# Antibody Fv substitutions at the interface with a tetratricopeptide repeat protein

The target was a bacterial tetratricopeptide repeat protein.

Target sequence: MKEGDSAFEKDFFNSALKHYEYAEDLIPNPHTDWEIALHVYVALGDCYFNLENYESANYCYNRALLCPDGIGCGYVWLGLGESLYELNRLEEAKDALMRAYILEGEDIFEDEKYFDIIKEVI

Starting Fv, numbered sequentially along each chain: VH: QVQLVQSGAEVKKPGASVKVSCKAFGYTFTKYLIHWVRQAPGQGLEWVGWIYANNGNTNYAQKFQGRVTMTRDTSISTAYMELSRLRSDDTAVYYCARLDKLHWKLDIWGQGTMVTVSS VL: DIQMTQSPSSVSASVGDRVTIACRASESINNLLNWYQQRPGKAPQLLIYAASNLVSGVPSRFSGSGSGTDFTLTINSLQPEDFATYYCQQSKFLPYTFGGGTKLEIK

Computed backbone of the complex, before any changes:
């Protein structure tokens, strides 16, 4: 059994990243006009986040917000807020994480540290 | 039909308090935020705060912190805004508005409640 | 707090004219920008959300554009019922803030 060994996780996310970058290239321009782009940008954001590339994760989640219905997706706000937290952009992180909470409730938060920064305002 | 119906006009003296009600019809009250926005005569729109009808959580504009209290009664689908220590520059129409959290927009507005503060 | 600056504060126009109203945010608000119309004595009504999405039932002569800090509401071929005050409102950062309004008056 592999227990989240860092080398294996990085290979997995790097392989997934290549897959979703190819999918992004297939979307007609402007990419964010298309419903499928939301899924692709969330997946790209998740890959970058797990590779600890929080700047690229932040970019991808912001692209997801521009997609149809993206601003109503609690998971997009969660990914954005987590990325902003890791970038030490805490006021922006609080706003995004609060929106994730309003949309989906407490259960969307797997890592308590991200929920902890909004506790004092909820 | 989806609508918000507010309580009637109020005339108050400086130093008093006012409590405006906002009753929701035609939708699940506990799934939405209610925002309060005021408009002084001849002036623009000023955000006062919001209450999440689900859990009663609130957020107030700093200008009103310490003077405003927002509450709700889920059994009658009604939100309330109470403003204390009134002064003449609190004279305004007070609106409640529903926030659609899927698009972060104020899509349904109450008819407004005129609050007049005069000696 | 995010400052929302509308320009012009008022405009005089005739039926059939094209009018453009600008709204600028003091920092990026992505596309989280809404437009409201307020007729005299009435509550505001939502016209456009997320910068460019027209609310069902709003005439197609209304359109919105922009992202980041600079946004525009355009009204093509003004009708008599369009003479009102228009407000932009950002919904990215608490407290949510409104522009100062643009009064559209008949010439």

All structures and effects on binding described here came from computation rather than experiment.

## Heavy-chain CDR-H3 and CDR-H2

Heavy-chain Lys105→Tyr was predicted to improve binding relative to the starting design, which served as the first reference. Neither side chain at this CDR-H3 position made a stable contact with the target, and heavy-chain His103 lost its packing against target Ile71. The contacts therefore did not explain the gain. The mutant became the reference.

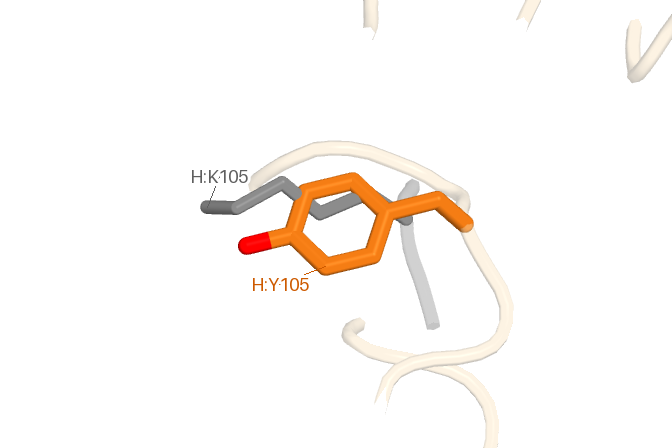
Heavy-chain Lys105→Tyr, with the old side chain in gray and the new one in orange; target residues, blue in the close-ups, are too distant to appear here. In every panel, a dashed line is a polar contact in that particular model; some don't hold up in repeat predictions, and the text doesn't count them.

For heavy-chain Tyr52→Val, in CDR-H2, the predicted effect was strongly negative. The tyrosine had only grazed target Tyr101 and Ile102, yet with valine the Fv could not be placed reliably on the target. The ring may have filled space or supported the loop in a way that a short, branched side chain could not. Tyrosine was retained.

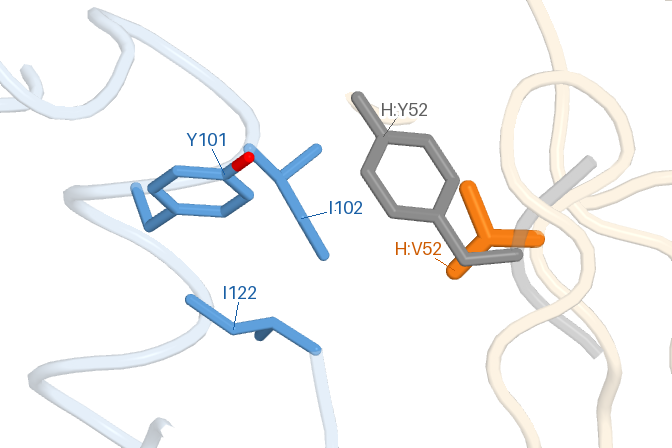
Heavy-chain Tyr52→Val beside target Tyr101, Ile102 and Ile122.

The CDR-H3 substitution heavy-chain Leu102→Tyr had a positive predicted effect. In the reference, leucine had made only marginal contact with target Ile71, Gly72 and Leu103. Tyrosine packed against Gly72 and Leu103 and restored a main-chain hydrogen bond with Gly72 that had been present in the starting design. Glycine leaves the backbone accessible, so a flat ring plausibly fitted this surface well and steadied the loop. The substitution was carried forward.

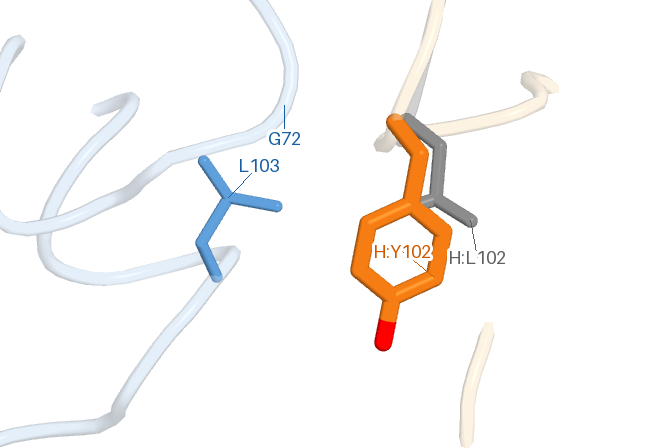
Heavy-chain Leu102→Tyr with target Gly72 and Leu103.

## CDR-L3 and the heavy-chain loops

Together, heavy-chain Asn57→Val and light-chain Leu94→Gly were predicted to improve binding. In CDR-H2, asparagine had rested against target Ile122 and hydrogen-bonded to its backbone. Valine gave up that bond but packed against target Met98, Val121 and Ile122, a nonpolar patch suited to an aliphatic side chain. In CDR-L3, the contact between leucine and target Met98 gave way to a hydrogen bond from the glycine backbone to target Asp95.

Elsewhere, heavy-chain Tyr52 gained packing against target Ile102 while heavy-chain Trp104 lost it. Light-chain Lys92 formed a hydrogen bond to target Asn62, and light-chain Glu27 came close to the like-charged target Glu92. The gain could not be assigned to either substitution alone, and both entered the reference.

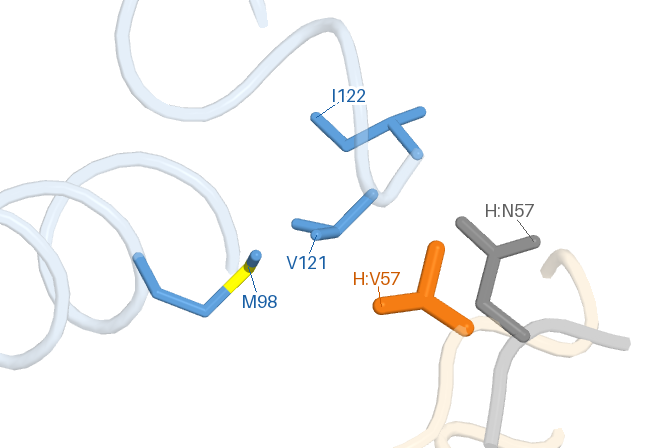
Heavy-chain Asn57→Val with target Met98, Val121 and Ile122.

A mutant combining heavy-chain His103→Asn with light-chain Gly94→Leu was predicted to impair binding. Histidine and asparagine alike only brushed target Ile71. Returning leucine to CDR-L3 removed the backbone hydrogen bond to target Asp95. Light-chain Phe93 also lost its packing against target Leu84 and Asp95, as did heavy-chain Val57 against target Val121. This suggested that glycine let the loop approach more closely, although an effect of the heavy-chain substitution could not be excluded. Neither change was kept.

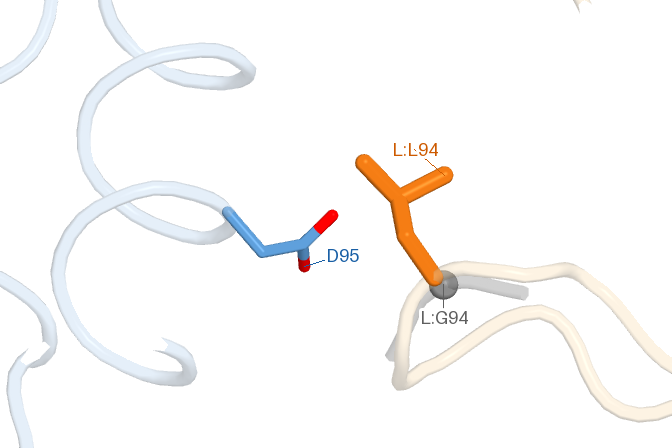
Light-chain Gly94→Leu next to target Asp95.

Pairing heavy-chain Leu33→His with light-chain Tyr96→Arg gave a large negative predicted effect. The CDR-H1 leucine had packed against target Ile102, while the CDR-L3 tyrosine had hydrogen-bonded to target Asp95 and Arg99 and lain against the latter. No dependable complex was obtained for the mutant. A polar ring beside Ile102 or a positive charge beside Arg99 could each have been unfavorable, but their effects were not separated. The reference was unchanged.

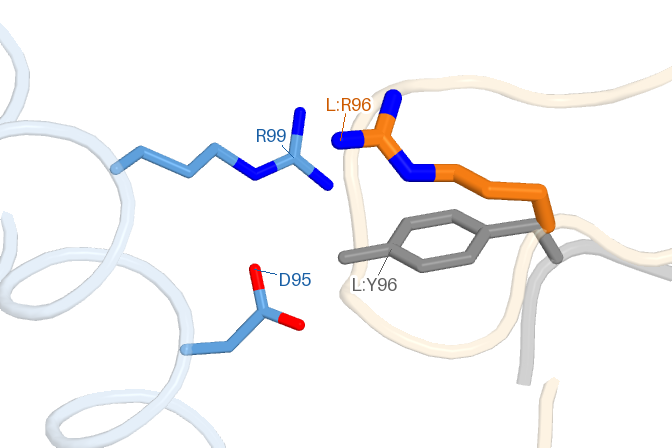
Light-chain Tyr96→Arg, superimposed on the reference pose, with target Asp95 and Arg99.

## The surface around target Ile71

Light-chain Leu32→Gly, in CDR-L1, left predicted binding about the same. Leucine had packed against target Ile71 and Trp77, whereas glycine made no persistent contact. Heavy-chain Trp104 also lost its hydrogen bond to the backbone of target Ile71 and its packing against target Ile71 and Leu103. The contacts did not reveal why these losses were tolerated. Leucine stayed in the reference.

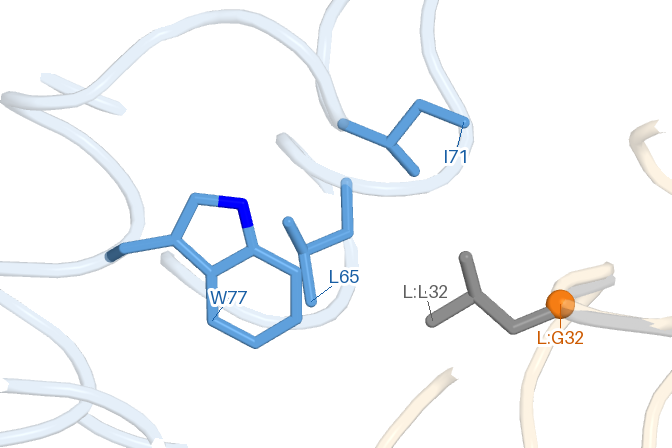
Light-chain Leu32→Gly with target Leu65, Ile71 and Trp77.

Heavy-chain Trp104→Glu, introduced with light-chain Gly94→Asn, was predicted to impair binding severely. The tryptophan had hydrogen-bonded to the backbone of target Ile71 and packed against target Ile71, Arg99 and Leu103, and the glycine backbone had bonded to target Asp95. The mutant had no well-defined binding mode. Charge in a largely nonpolar site and reduced backbone freedom in CDR-L3 were both possible causes. Neither substitution was adopted.

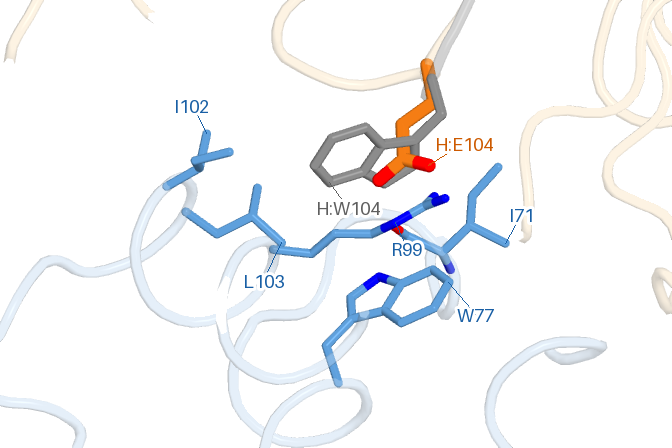
Heavy-chain Trp104→Glu, overlaid on the reference pose, with target Ile71, Trp77, Arg99, Ile102 and Leu103.

With heavy-chain Trp104→Ile alone, the predicted effect was strongly negative. No reliable complex emerged from which to read new contacts. Isoleucine is hydrophobic, but it lacks both the broad ring that had spanned target Ile71, Arg99 and Leu103 and a side-chain hydrogen-bond donor. Hydrophobicity alone thus appeared insufficient, and tryptophan was retained.

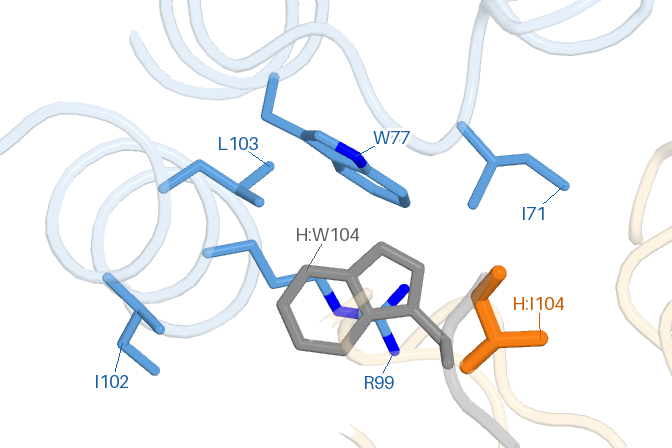
Heavy-chain Trp104→Ile among target Ile71, Trp77, Arg99, Ile102 and Leu103.

The heavy-chain double mutant Tyr102→Leu and Trp104→Asp was predicted to impair binding greatly. In the reference, these aromatic residues had bonded to the backbone of target Gly72 and Ile71, respectively, and both had packed against target Leu103. The position of the mutant on the target was uncertain. Removing both rings probably deprived CDR-H3 of much of its fit, though this mutant did not show the share of each. Both aromatic residues were kept.

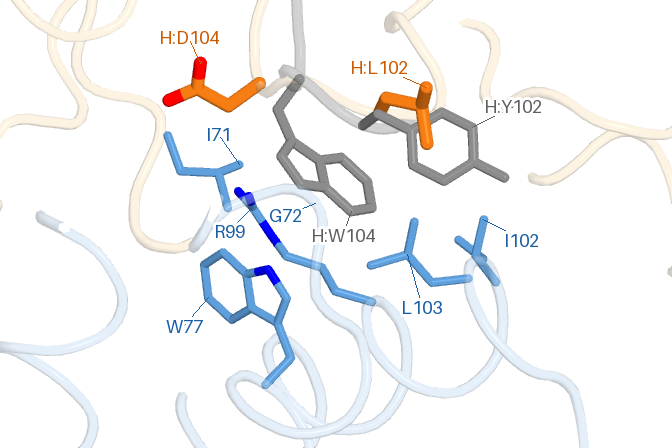
Heavy-chain Tyr102→Leu and Trp104→Asp with target Ile71, Gly72, Trp77, Arg99, Ile102 and Leu103.

## The light-chain loops

The predicted effect of light-chain Val55→Gln together with light-chain Lys92→Tyr was positive. Neither valine nor glutamine in CDR-L2 engaged the target consistently. In CDR-L3, tyrosine preserved the lysine's hydrogen bond to target Asn62 and its main-chain bond to target Arg99, and added packing against target Leu65.

Light-chain Asn30 also gained packing against target Leu65 and Leu66. Light-chain Phe93 exchanged a contact with target Leu84 for one with Glu91, and light-chain Tyr96 lost its hydrogen bond to target Asp95. Fuller coverage of the target leucines was a plausible source of the gain, but neither substitution was tested alone. Both were carried into the reference.

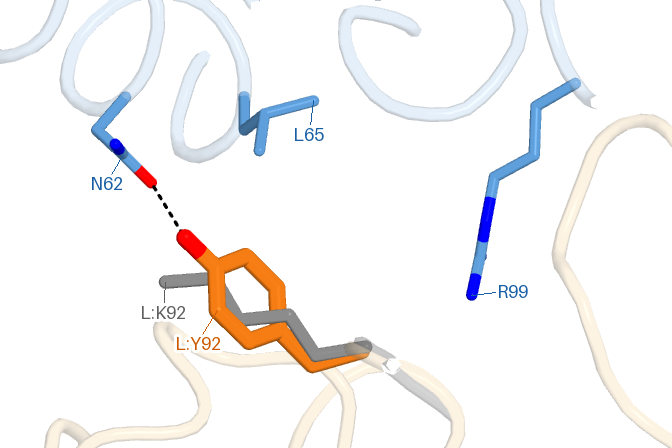
Light-chain Lys92→Tyr with target Asn62, Leu65 and Arg99.

Light-chain Asn31→Lys was essentially neutral for predicted binding. Both residues packed against target Leu66, and lysine added a hydrogen bond to its backbone. The cost of ordering and partly desolvating a long, charged side chain may have offset that bond. Asparagine was retained.

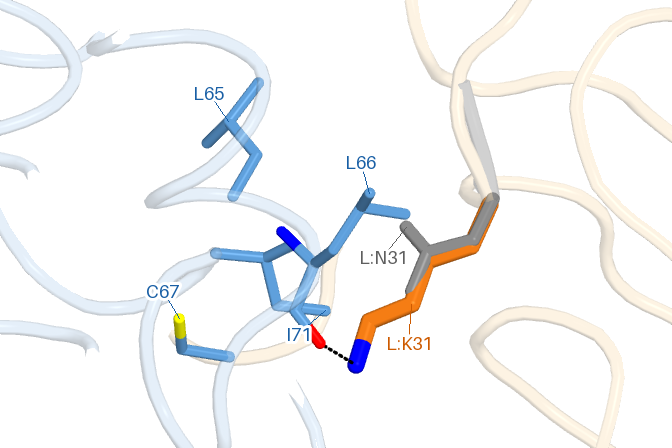
Light-chain Asn31→Lys near target Leu65, Leu66, Cys67 and Ile71.

## The heavy-chain side of the interface

Heavy-chain Asn54→Phe produced no appreciable change in predicted binding. Like asparagine, phenylalanine made only glancing contact with target Tyr101, suggesting that this CDR-H2 position was poorly placed for the rings to stack. The substitution was not carried forward.

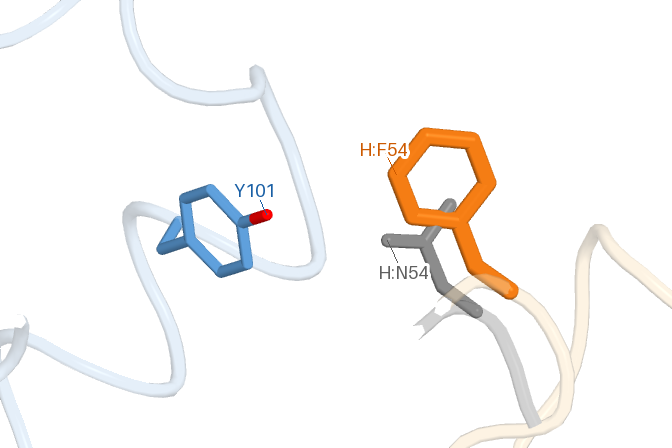
Heavy-chain Asn54→Phe beside target Tyr101.

As a single substitution, heavy-chain Trp104→Asp was predicted to impair binding severely. In this reference, tryptophan had packed against target Ile71, Trp77, Arg99 and Leu103 and bonded to the Ile71 backbone. The mutant could not be positioned with confidence. As with glutamate and isoleucine, loss of the large indole ring was the likely cause, and the opposite charge of target Arg99 offered no evident compensation. The reference stood.

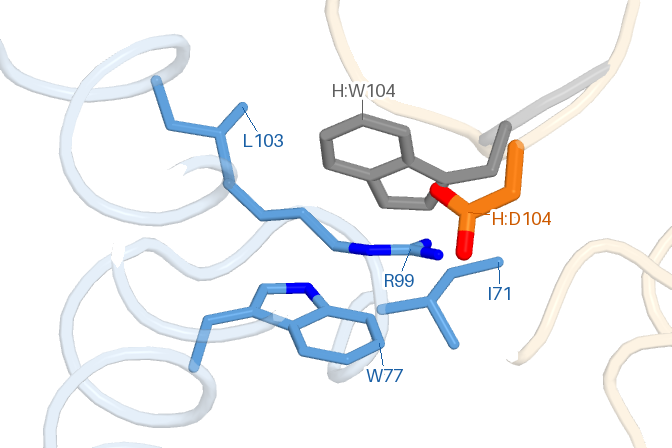
Heavy-chain Trp104→Asp, placed on the reference pose, with target Ile71, Trp77, Arg99 and Leu103.

## The interface as a whole

The best design of the series carried heavy-chain Asn57→Val, Leu102→Tyr and Lys105→Tyr with light-chain Val55→Gln, Lys92→Tyr and Leu94→Gly. Together these were predicted to improve binding greatly over the starting design, and the interface was modelled with confidence.

Final Fv: VH: QVQLVQSGAEVKKPGASVKVSCKAFGYTFTKYLIHWVRQAPGQGLEWVGWIYANNGVTNYAQKFQGRVTMTRDTSISTAYMELSRLRSDDTAVYYCARLDKYHWYLDIWGQGTMVTVSS VL: DIQMTQSPSSVSASVGDRVTIACRASESINNLLNWYQQRPGKAPQLLIYAASNLQSGVPSRFSGSGSGTDFTLTINSLQPEDFATYYCQQSYFGPYTFGGGTKLEIK

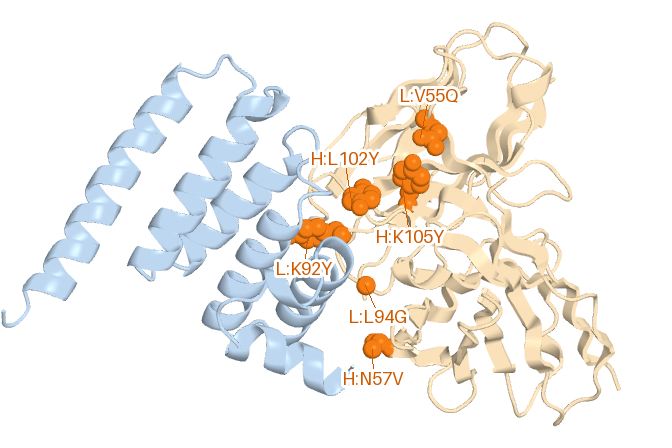
The final complex, with the target in pale blue, the Fv in pale orange and the side chains that differ from the start as orange spheres.

The predictions favored an aromatic CDR-H3, with heavy-chain Trp104 against target Ile71, Trp77, Arg99 and Leu103, and heavy-chain Tyr102 over target Gly72. Tyrosine was also preferred at heavy-chain position 52, which joined heavy-chain Leu33 against target Ile102, and at heavy-chain position 105, for reasons the contacts did not show. Evidence from paired substitutions supported a small nonpolar residue at heavy-chain position 57 near target Val121 and Ile122, a hydrogen-bonding aromatic at light-chain position 92 near target Asn62 and Leu65, and glycine at light-chain position 94 beside target Asp95. Target Arg99 was held by light-chain Tyr96 and the backbone of light-chain Ser91 and Tyr92.

The predictions weighed most clearly against acidic or smaller aliphatic replacements for heavy-chain Trp104 and against valine at heavy-chain position 52. They also disfavored histidine at heavy-chain position 33 combined with arginine at light-chain position 96. The substitutions tried at light-chain positions 31 and 32 and heavy-chain position 54 made little difference. Overall, the favored binder laid aromatic rings on the target's nonpolar patches and secured them with hydrogen bonds, many involving the backbone of one partner or both.